Researcher: A tyrosine in a surface loop, surrounded by the antibody's light chain, marks this site on a bacterial YdhG-like domain-containing protein.

The target sequence is: MPESDAAIAGRIHELVAEHAPQLTPKTWYSQPAYANKEGKVILFVESAAKFKTRYCTLGFSEDAALDDGEIWPTSFAVISVTAAVEKKIADLIVRAAG

The starting antibody Fv is: VH: QVQLVQSGAEVKKPGSSVKVSCKASGYTFRDTQIEWVRQAPGQGLEWMGIIYPIFGFTDYNQRFKGRVTITADESTSTAYMELSSLRSEDTAVYYCARRLFNRPSGMDLWGQGTLVTVSS VL: DIVMTQTPLSLSVTPGQPASISCRSSQSLLYKGGINFLHWYLQKPGQSPQLLIYEASNRASGVPDRFSGSGSGTDFTLKISRVEAEDVGVYYCMQDSQVPYTFGQGTKLEIK

The predicted pose of the binder on its target:
């Protein structure tokens, strides 16, 4: 079953705090976002309900350190945060934060 | 019954602090955001800041940064706003309001307001 | 800060007649997915504000269908098709796209 938007956003928040504590939480378009020391948003969460989608979005800005050759993903659909999903998100967070 | 109930009116002297409470009932407090908005006599609405009770993180109107502190106690379903170094221009009605996280909405539930009067 | 400008600042309307209130933002409030981060509130005399319209055009629960919102980007309109005595109060638009969240100055609606 899909988890609630609050539960997904809350779990991502915990993962950012654990794996990229240098990022500062802030509000951006009424959603959680995480900025570097220069104030640039690196990653953000878009709730399914607010954005009228089938999933929460874990998104990364152009300032995220995710460059990988000529193509790399910058947006992910999240239905729930299982143990396997947590590991994938944690890896993305560490990479994005640099 | 779904409601936000705020603490009572206060009269304060310049330089002191005030702490206004906002108790939620009838809904799941942790799934929402609590915002604070004030209204000086005869004036419009001014947003002060927000707290996400589940995370405990806050964001503030920079105008008030350094003087406002917003907190929440999930166990009592209560949010608090403390404003320090009060000045006469801080005389206002202070409202708390909720925003639902799990569905699209604005601030769909407001407290009754707390009048804070700052006078010497 | 995003500046929200309402016009007119006051209206005097005969019962049963329409009313229209304009709100303009200094930056676009439109985000991907077609969502406008713009809401309308009514503050009746002596009461707390109450939500009327969220995300530019959606009526909040319990709000009569004579209220409608429209617009996108920087220009938004609240319309009341037939004003009733209970509609008196001050109407505010509000943006929540960027902190600090900001309100328009308010539009006072009175009955003639």
């Amino acid at each position: 079953m899909p988890e609630s938007d609050a539960a997904i956003a809350g779990r991502i928040h915990e993962l950012v705090a654990e794996h990229a504590p240098q990022l500062t939480p802030k509000t951006w378009y009424s959603q959680p976002a995480y900025a570097n020391k220069e104030g640039k948003v690196i990653l953000f969460v878009e709730s399914a309900a607010k954005f009228k989608t089938r999933y929460c979005t874990l998104g990364f800005s152009e300032d995220a350190a995710l460059d990988d050759g000529e193509i790399w993903p910058t947006s992910f659909a999240v239905i729930s945060v299982t143990a396997a999903v947590e590991k994938k998100i944690a890896d993305l967070i560490v990479r994005a934060a640099g | 019954q779904v409601q936000l109930v705020q603490s009572g009116a206060e009269v304060k002297k310049p330089g002191s602090s005030v702490k206004v409470s906002c108790k939620a009932s009838g809904y799941t407090f942790r799934d929402t955001q609590i915002e604070w908005v004030r209204q000086a006599p005869g004036q419009g609405l001014e947003w002060m800041g927000i707290i996400y009770p589940i995370f405990g993180f806050t964001d503030y109107n920079q105008r008030f940064k350094g003087r406002v502190t917003i907190t929440a106690d999930e166990s009592t379903s209560t949010a608090y706003m403390e404003l320090s170094s009060l000045r006469s221009e801080d005389t206002a009605v202070y409202y708390c309001a909720r925003r639902l996280f799990n569905r699209p909405s604005g601030m769909d539930l407001w407290g009754q307001g707390t009048l804070v009067t700052v006078s010497s | 800060d995003i500046v929200m400008t309402q016009t007119p600042l006051s209206l005097s309307v005969t019962p049963g007649q329409p009313a229209s209130i304009s709100c303009r933002s200094s930056q676009s409030l439109l985000y991907k997915g077609g969502i406008n981060f713009l809401h309308w509130y009514l503050q009746k005399p002596g009461q707390s504000p109450q939500l009327l319209i969220y995300e530019a055009s959606n009526r909040a629960s319990g709000v009569p269908d004579r209220f409608s919102g429209s617009g996108s980007g920087t220009d938004f309109t609240l319309k009341i098709s037939r004003v009733e005595a209970e509609d008196v109060g001050v109407y505010y638009c509000m943006q929540d796209s960027q902190v600090p969240y900001t309100f328009g100055q308010g539009t006072k609606l009175e009955i003639k």

How do the two meet?

Modeller: That tyrosine is target Tyr29, which lies against VL Tyr31, VL Phe37 and VL Ser97. VL also reaches target Glu46 and Phe51, while VH covers the helix from Asp5 to His13 and the strand around Thr27. Binder residues always carry VH or VL here, unprefixed residues are the target's, and numbering runs sequentially along each chain. The structures are models, and every verdict on binding is a prediction drawn from them, with nothing measured. Each step is compared with the parent, the best design so far.

Researcher: What happens with VH Asp59Leu and VL Tyr31Leu?

Modeller: The pair scores below the starting design, which remains the parent. VH Asp59 hydrogen-bonds to Thr27, and VL Tyr31 to Glu46. A leucine side chain can make neither bond, a plausible cause, but the variant cannot be placed reliably on the target, so its contacts are unknown.

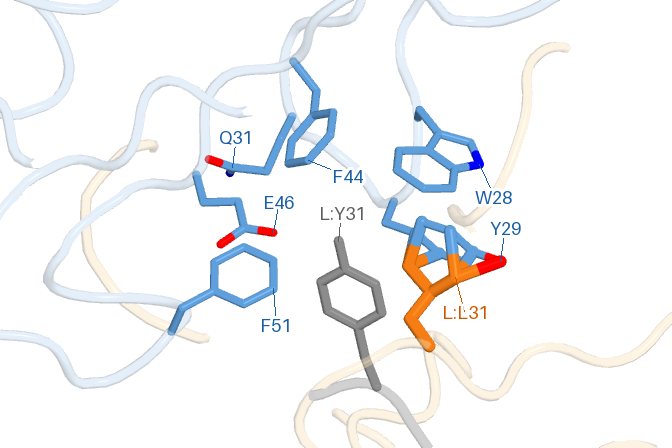
VL Tyr31Leu near Tyr29, Glu46 and Phe51, with the old side chain gray, the new one orange and target residues blue. Throughout, dashed lines are the polar contacts of just the one model drawn; the text follows the consensus of the predictions, so the two can differ.

Researcher: And VH Phe101Gly with VL Gln98Leu?

Modeller: The calculation disfavors them. In the parent, VH Phe101 in CDR-H3 rests against Asp5, Ala6, Ala9 and Pro32, whereas VL Gln98 only grazes Trp28. Losing the ring seems the likelier cost, though the substitutions come together and yield no trustworthy structure.

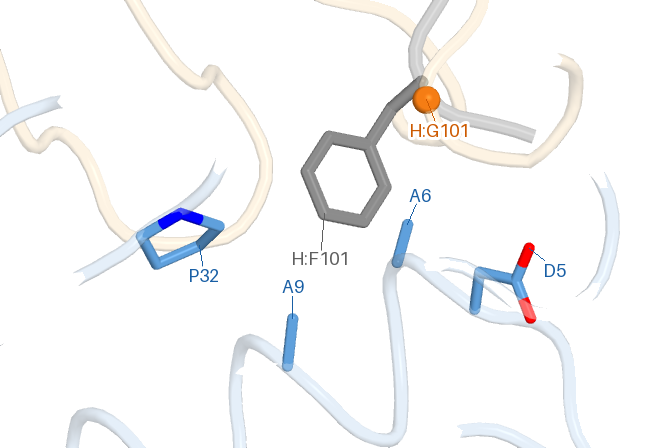
VH Phe101Gly beside target Asp5, Ala6, Ala9 and Pro32.

Researcher: What about VL Gly34Lys and VL Ser97Ala?

Modeller: This design scores above the parent and replaces it. VL position 34 has no stable contact before or after. VL Ala97 keeps the serine's packing and main-chain hydrogen bond with Tyr29, so the hydroxyl looks dispensable, but the contacts do not explain the gain.

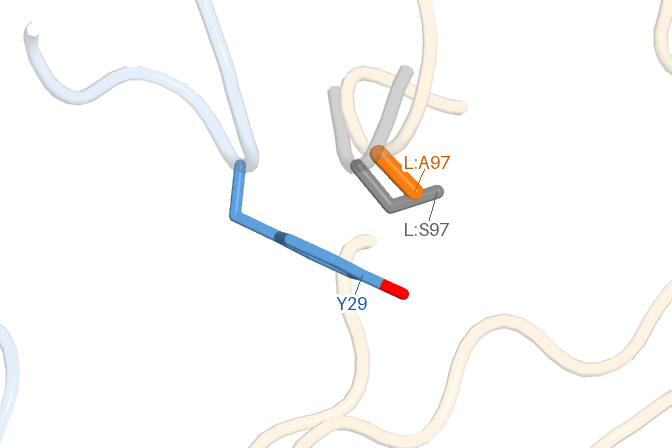
VL Ser97Ala next to target Tyr29.

Researcher: How does VH Asn102Asp fare?

Modeller: It comes out about level, and the parent stays. This CDR-H3 residue exchanges a hydrogen bond to the Ala6 backbone for contact with Asp5, apparently an even trade.

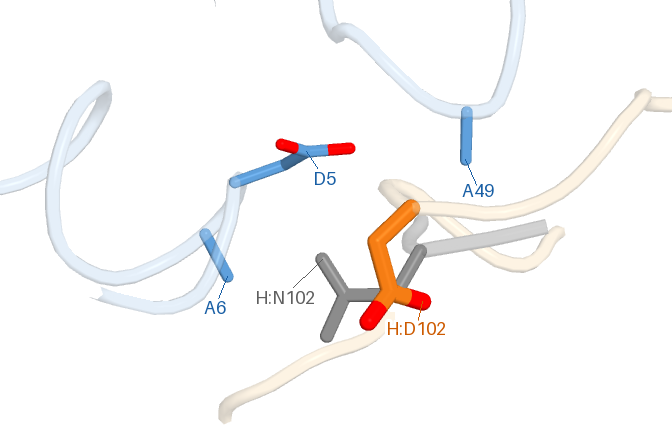
VH Asn102Asp with target Asp5, Ala6 and Ala49.

Researcher: What do VH Ile50Phe and VH Phe55Tyr do in CDR-H2?

Modeller: They make little difference and are not kept. VH Phe50 sits against Thr27, which the isoleucine only brushes. VH Tyr55, however, retains just Gly10 from a patch that also includes Ala9, His13 and Pro32. The gain and loss may cancel.

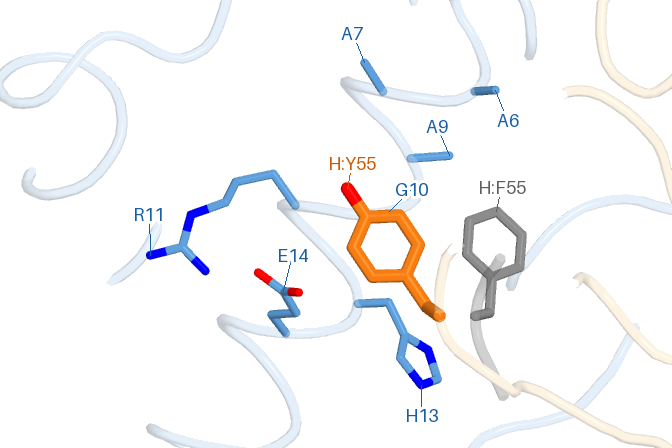
VH Phe55Tyr near target Ala9, Gly10 and His13.

Researcher: And VL Phe37Met in CDR-L1?

Modeller: It is favored and carried forward. Methionine stays on Tyr29 but gives up the ring's contacts with Ser30 and Lys50. Elsewhere, VH Tyr52 meets Pro32, VH Ile54 meets Ala7, and the VH Phe101 backbone bonds to Ser47, although hydrogen bonds to Ala6 and Ser30 are lost. A flexible side chain may let the whole Fv settle differently.

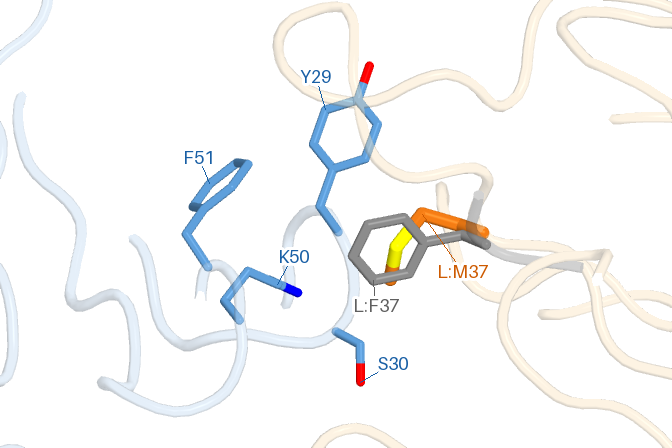
VL Phe37Met among target Tyr29, Ser30, Lys50 and Phe51.

Researcher: What comes of VH Asn102Lys with VL Lys32Leu?

Modeller: They score far below the parent. VL Lys32 forms a salt bridge with Glu46 and lies along Phe44 and Phe51, whereas leucine hardly reaches the target. VH Lys102 leaves the Asp5 backbone for Ala49. The lost charge pair is a likely cause, but this step does not isolate it.

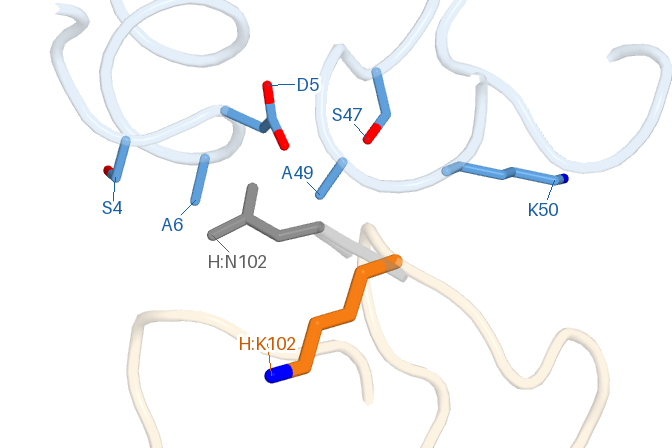
VH Asn102Lys with target Asp5, Ala49 and Lys50.

Researcher: How about VH Phe55Leu alone?

Modeller: It roughly ties with the parent, which stands. Leucine keeps Ala9 and His13, trades Gly10 for Pro32, and adds a hydrogen bond from its backbone to His13. This patch does not appear to require an aromatic ring.

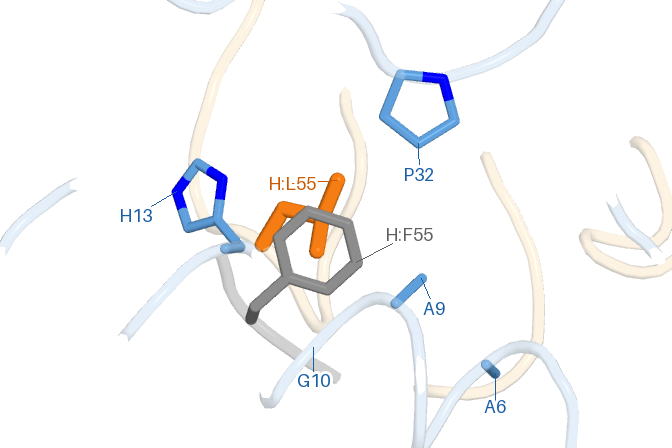
VH Phe55Leu beside target Ala9, Gly10, His13 and Pro32.

Researcher: And VH Tyr52Trp, in the same loop?

Modeller: The calculation favors it, making this the new parent. Tryptophan holds Pro32 and extends to Gln31, while VH Phe101 gains Gln31 and Val45. The broader ring probably covers this strand more fully and helps seat CDR-H3.

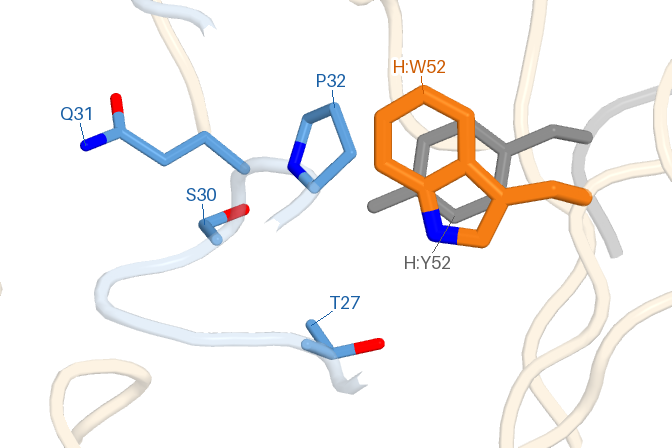
VH Tyr52Trp near target Thr27, Ser30, Gln31 and Pro32.

Researcher: What does VL Tyr31Leu do by itself?

Modeller: It falls far below the parent. The tyrosine contacts Trp28, Tyr29, Glu46, Lys50 and Phe51, and hydrogen-bonds to Gln31 and Glu46. Leucine keeps only Tyr29 and Phe51. This partly aromatic, partly polar pocket seems to suit a long ring with a polar tip.

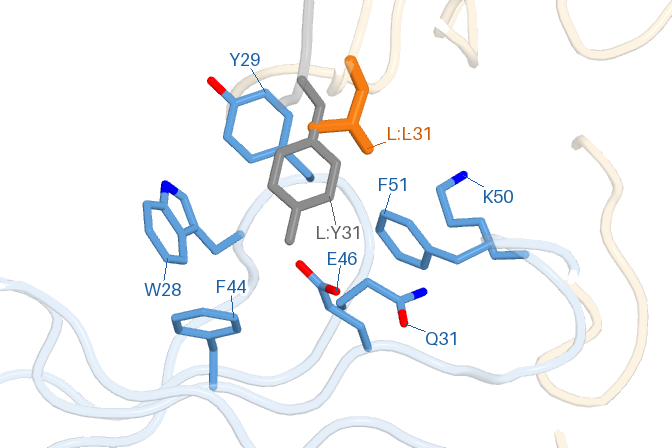
VL Tyr31Leu among target Trp28, Tyr29, Gln31, Glu46 and Phe51.

Researcher: And VH Phe101Val?

Modeller: That substitution is disfavored. Phenylalanine spans from the helix at Asp5, Ala6 and Ala9 across to Gln31, Pro32, Val45 and Ser47. Valine touches only Asp5 and Ala6, which suggests that hydrophobic character is not enough without reach.

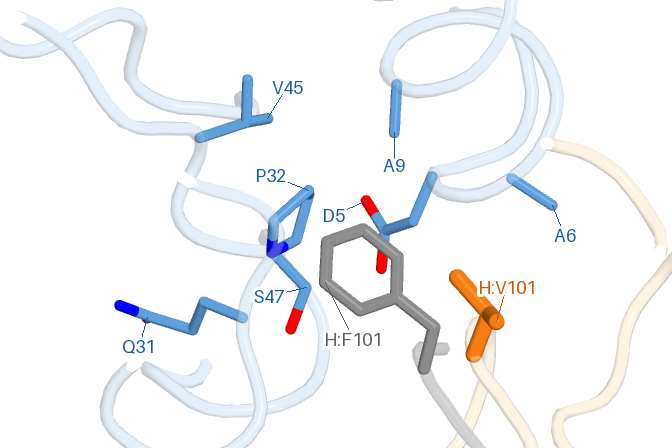
VH Phe101Val with target Asp5, Ala6, Pro32, Val45 and Ser47.

Researcher: How does VH Asn102Asp behave on the current parent?

Modeller: The result is again essentially unchanged, and asparagine stays. Both residues hydrogen-bond to the backbone of Asp5 and Ala6. Aspartate adds contact with Asp5 but brings two negative charges close, perhaps offsetting any benefit.

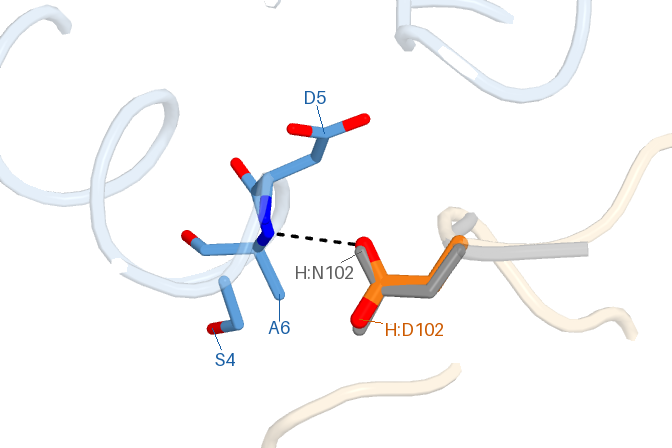
VH Asn102Asp beside target Ser4, Asp5 and Ala6.

Researcher: What about VH Trp52Ile with VH Arg99Ala?

Modeller: The calculation strongly disfavors the pair. In the parent, VH Trp52 covers Gln31 and Pro32, and VH Arg99 hydrogen-bonds to Ser30. Neither smaller replacement keeps a lasting contact. Uncovering this stretch probably explains the drop, though each substitution's share is unknown.

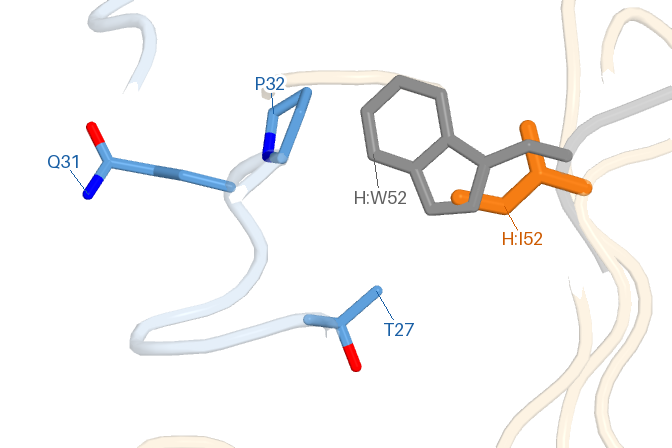
VH Trp52Ile near target Thr27, Gln31 and Pro32.

Researcher: And VH Gln33Met in CDR-H1?

Modeller: It scores about the same and is set aside. Glutamine has no consistent contact and methionine merely skims Ser30, so neither seems to contribute much.

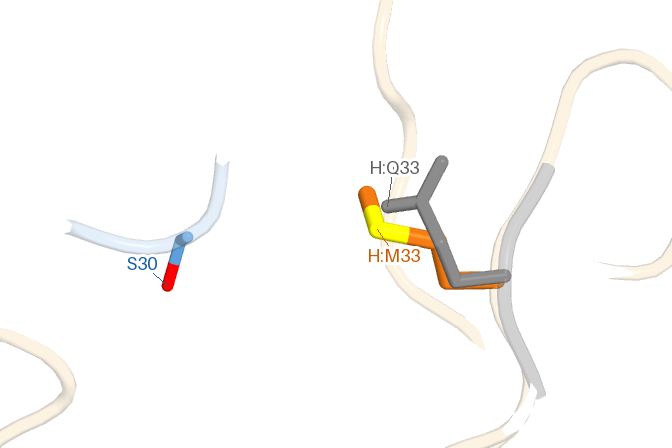
VH Gln33Met next to target Ser30.

Researcher: What happens when VH Phe55Leu comes with VH Ser105Gly?

Modeller: Together they score above the parent, and both are kept. VH Leu55 gives up Ala9 and Gly10, gains Pro32 and bonds through its backbone to His13. VH position 105 makes no regular contact either way. Since the leucine alone is neutral on an earlier parent, glycine may help by freeing CDR-H3, but the parent has changed too, so the credit is uncertain.

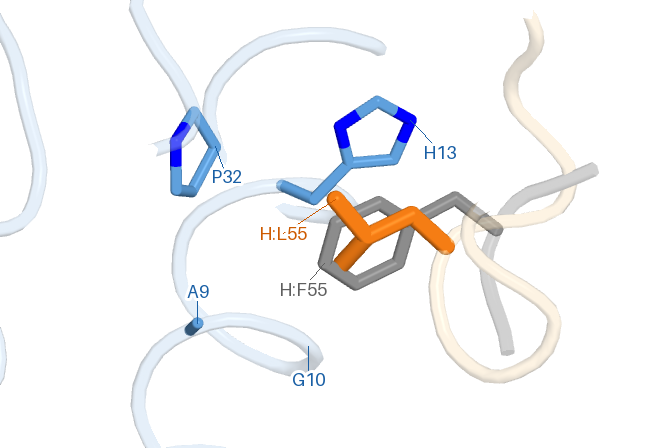
VH Phe55Leu with target Ala9, Gly10, His13 and Pro32.

Researcher: How do VL Tyr31Phe and VL Lys32Ser fare?

Modeller: They score far below the parent. VL Phe31 still meets Trp28, Tyr29 and Phe51, but without the hydroxyl it bonds to neither Gln31 nor Glu46. VL Ser32 loses the salt bridge and the aromatic neighbors. Both polar links to Glu46 vanish at once, a likely reason that retaining the ring is not enough.

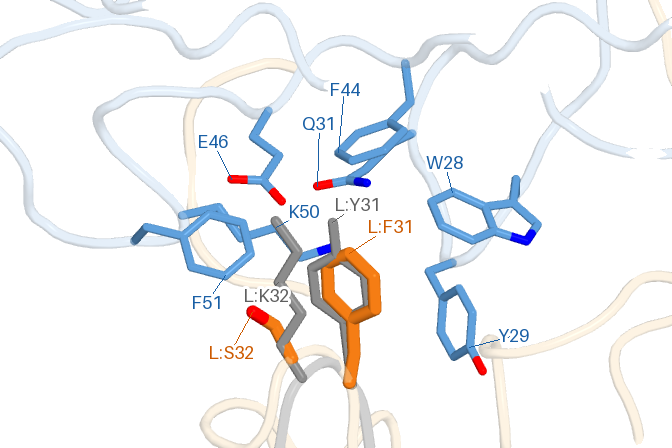
VL Tyr31Phe and VL Lys32Ser among target Gln31, Phe44, Glu46 and Phe51.

Researcher: And VH Leu55His?

Modeller: There is no appreciable change, so leucine remains. Histidine lies against Gly10 and His13, without the Pro32 contact or the backbone hydrogen bond. The position appears to accept varied side chains.

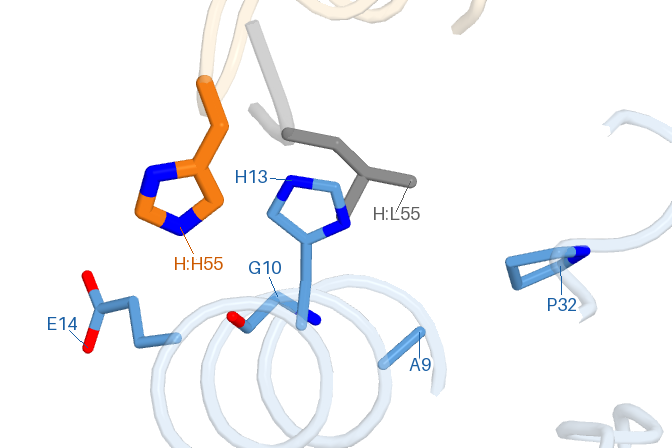
VH Leu55His beside target Gly10, His13 and Pro32.

Researcher: What about VH Ile50Leu with VL Ala97Val?

Modeller: They are on a par with the parent and are not adopted. VH Leu50 only brushes Thr27, as isoleucine does. VL Val97 preserves the packing and hydrogen bond with Tyr29, and because that bond joins two backbones, it can presumably survive modest side-chain changes.

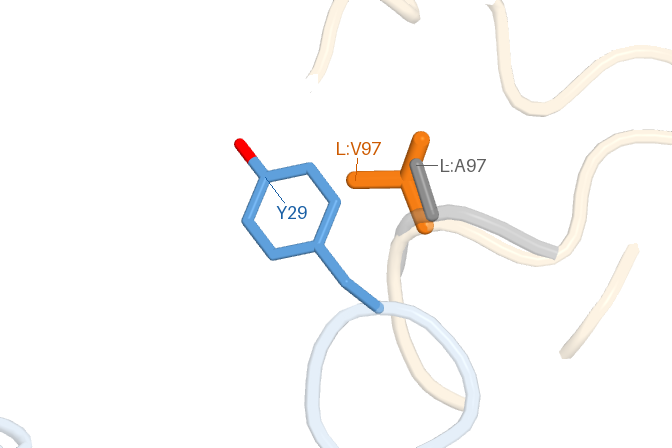
VL Ala97Val next to target Tyr29.

Researcher: Which design is best overall?

Modeller: The one carrying VH Tyr52Trp, VH Phe55Leu, VH Ser105Gly, VL Gly34Lys, VL Phe37Met and VL Ser97Ala. It scores far above the start, and its interface is predicted with confidence.

Its sequence is: VH: QVQLVQSGAEVKKPGSSVKVSCKASGYTFRDTQIEWVRQAPGQGLEWMGIIWPILGFTDYNQRFKGRVTITADESTSTAYMELSSLRSEDTAVYYCARRLFNRPGGMDLWGQGTLVTVSS VL: DIVMTQTPLSLSVTPGQPASISCRSSQSLLYKGKINMLHWYLQKPGQSPQLLIYEASNRASGVPDRFSGSGSGTDFTLKISRVEAEDVGVYYCMQDAQVPYTFGQGTKLEIK

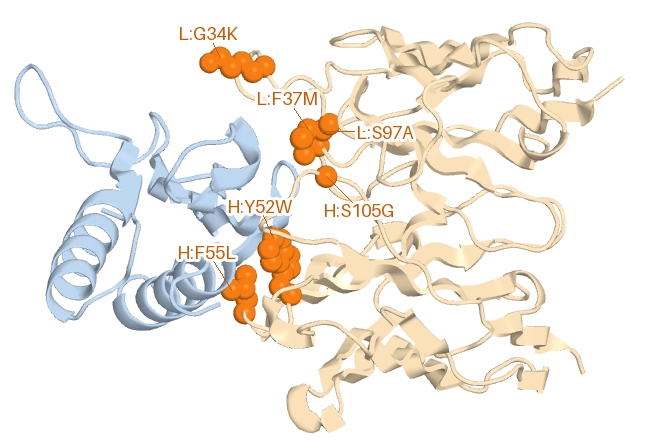
The whole final complex, with the target pale blue, the binder pale orange and side chains that differ from the start as orange spheres.

Researcher: So what does this target want from a binder?

Modeller: The predictions favor polar partners for Glu46 that also fit its aromatic surroundings: tyrosine at VL 31, with both ring and hydroxyl, and lysine at VL 32, with a positive charge on a long chain. They also favor large aromatics over Gln31 and Pro32, namely VH Trp52 and VH Phe101. Single substitutions support the three aromatic residues, as well as methionine over phenylalanine at VL 37, beside Tyr29. The case for VL Lys32 rests on paired changes, as does that for VH Asp59 bonding to Thr27 and VH Arg99 bonding to Ser30.

CDR-L3 holds Tyr29 and Ser30 through backbone hydrogen bonds, leaving some freedom at VL 97, and VH 55 also tolerates variety. What the predictions disfavor is shrinking the central aromatics, or replacing the partners of Glu46, Thr27 and Ser30 with side chains that cannot reach or bond to them.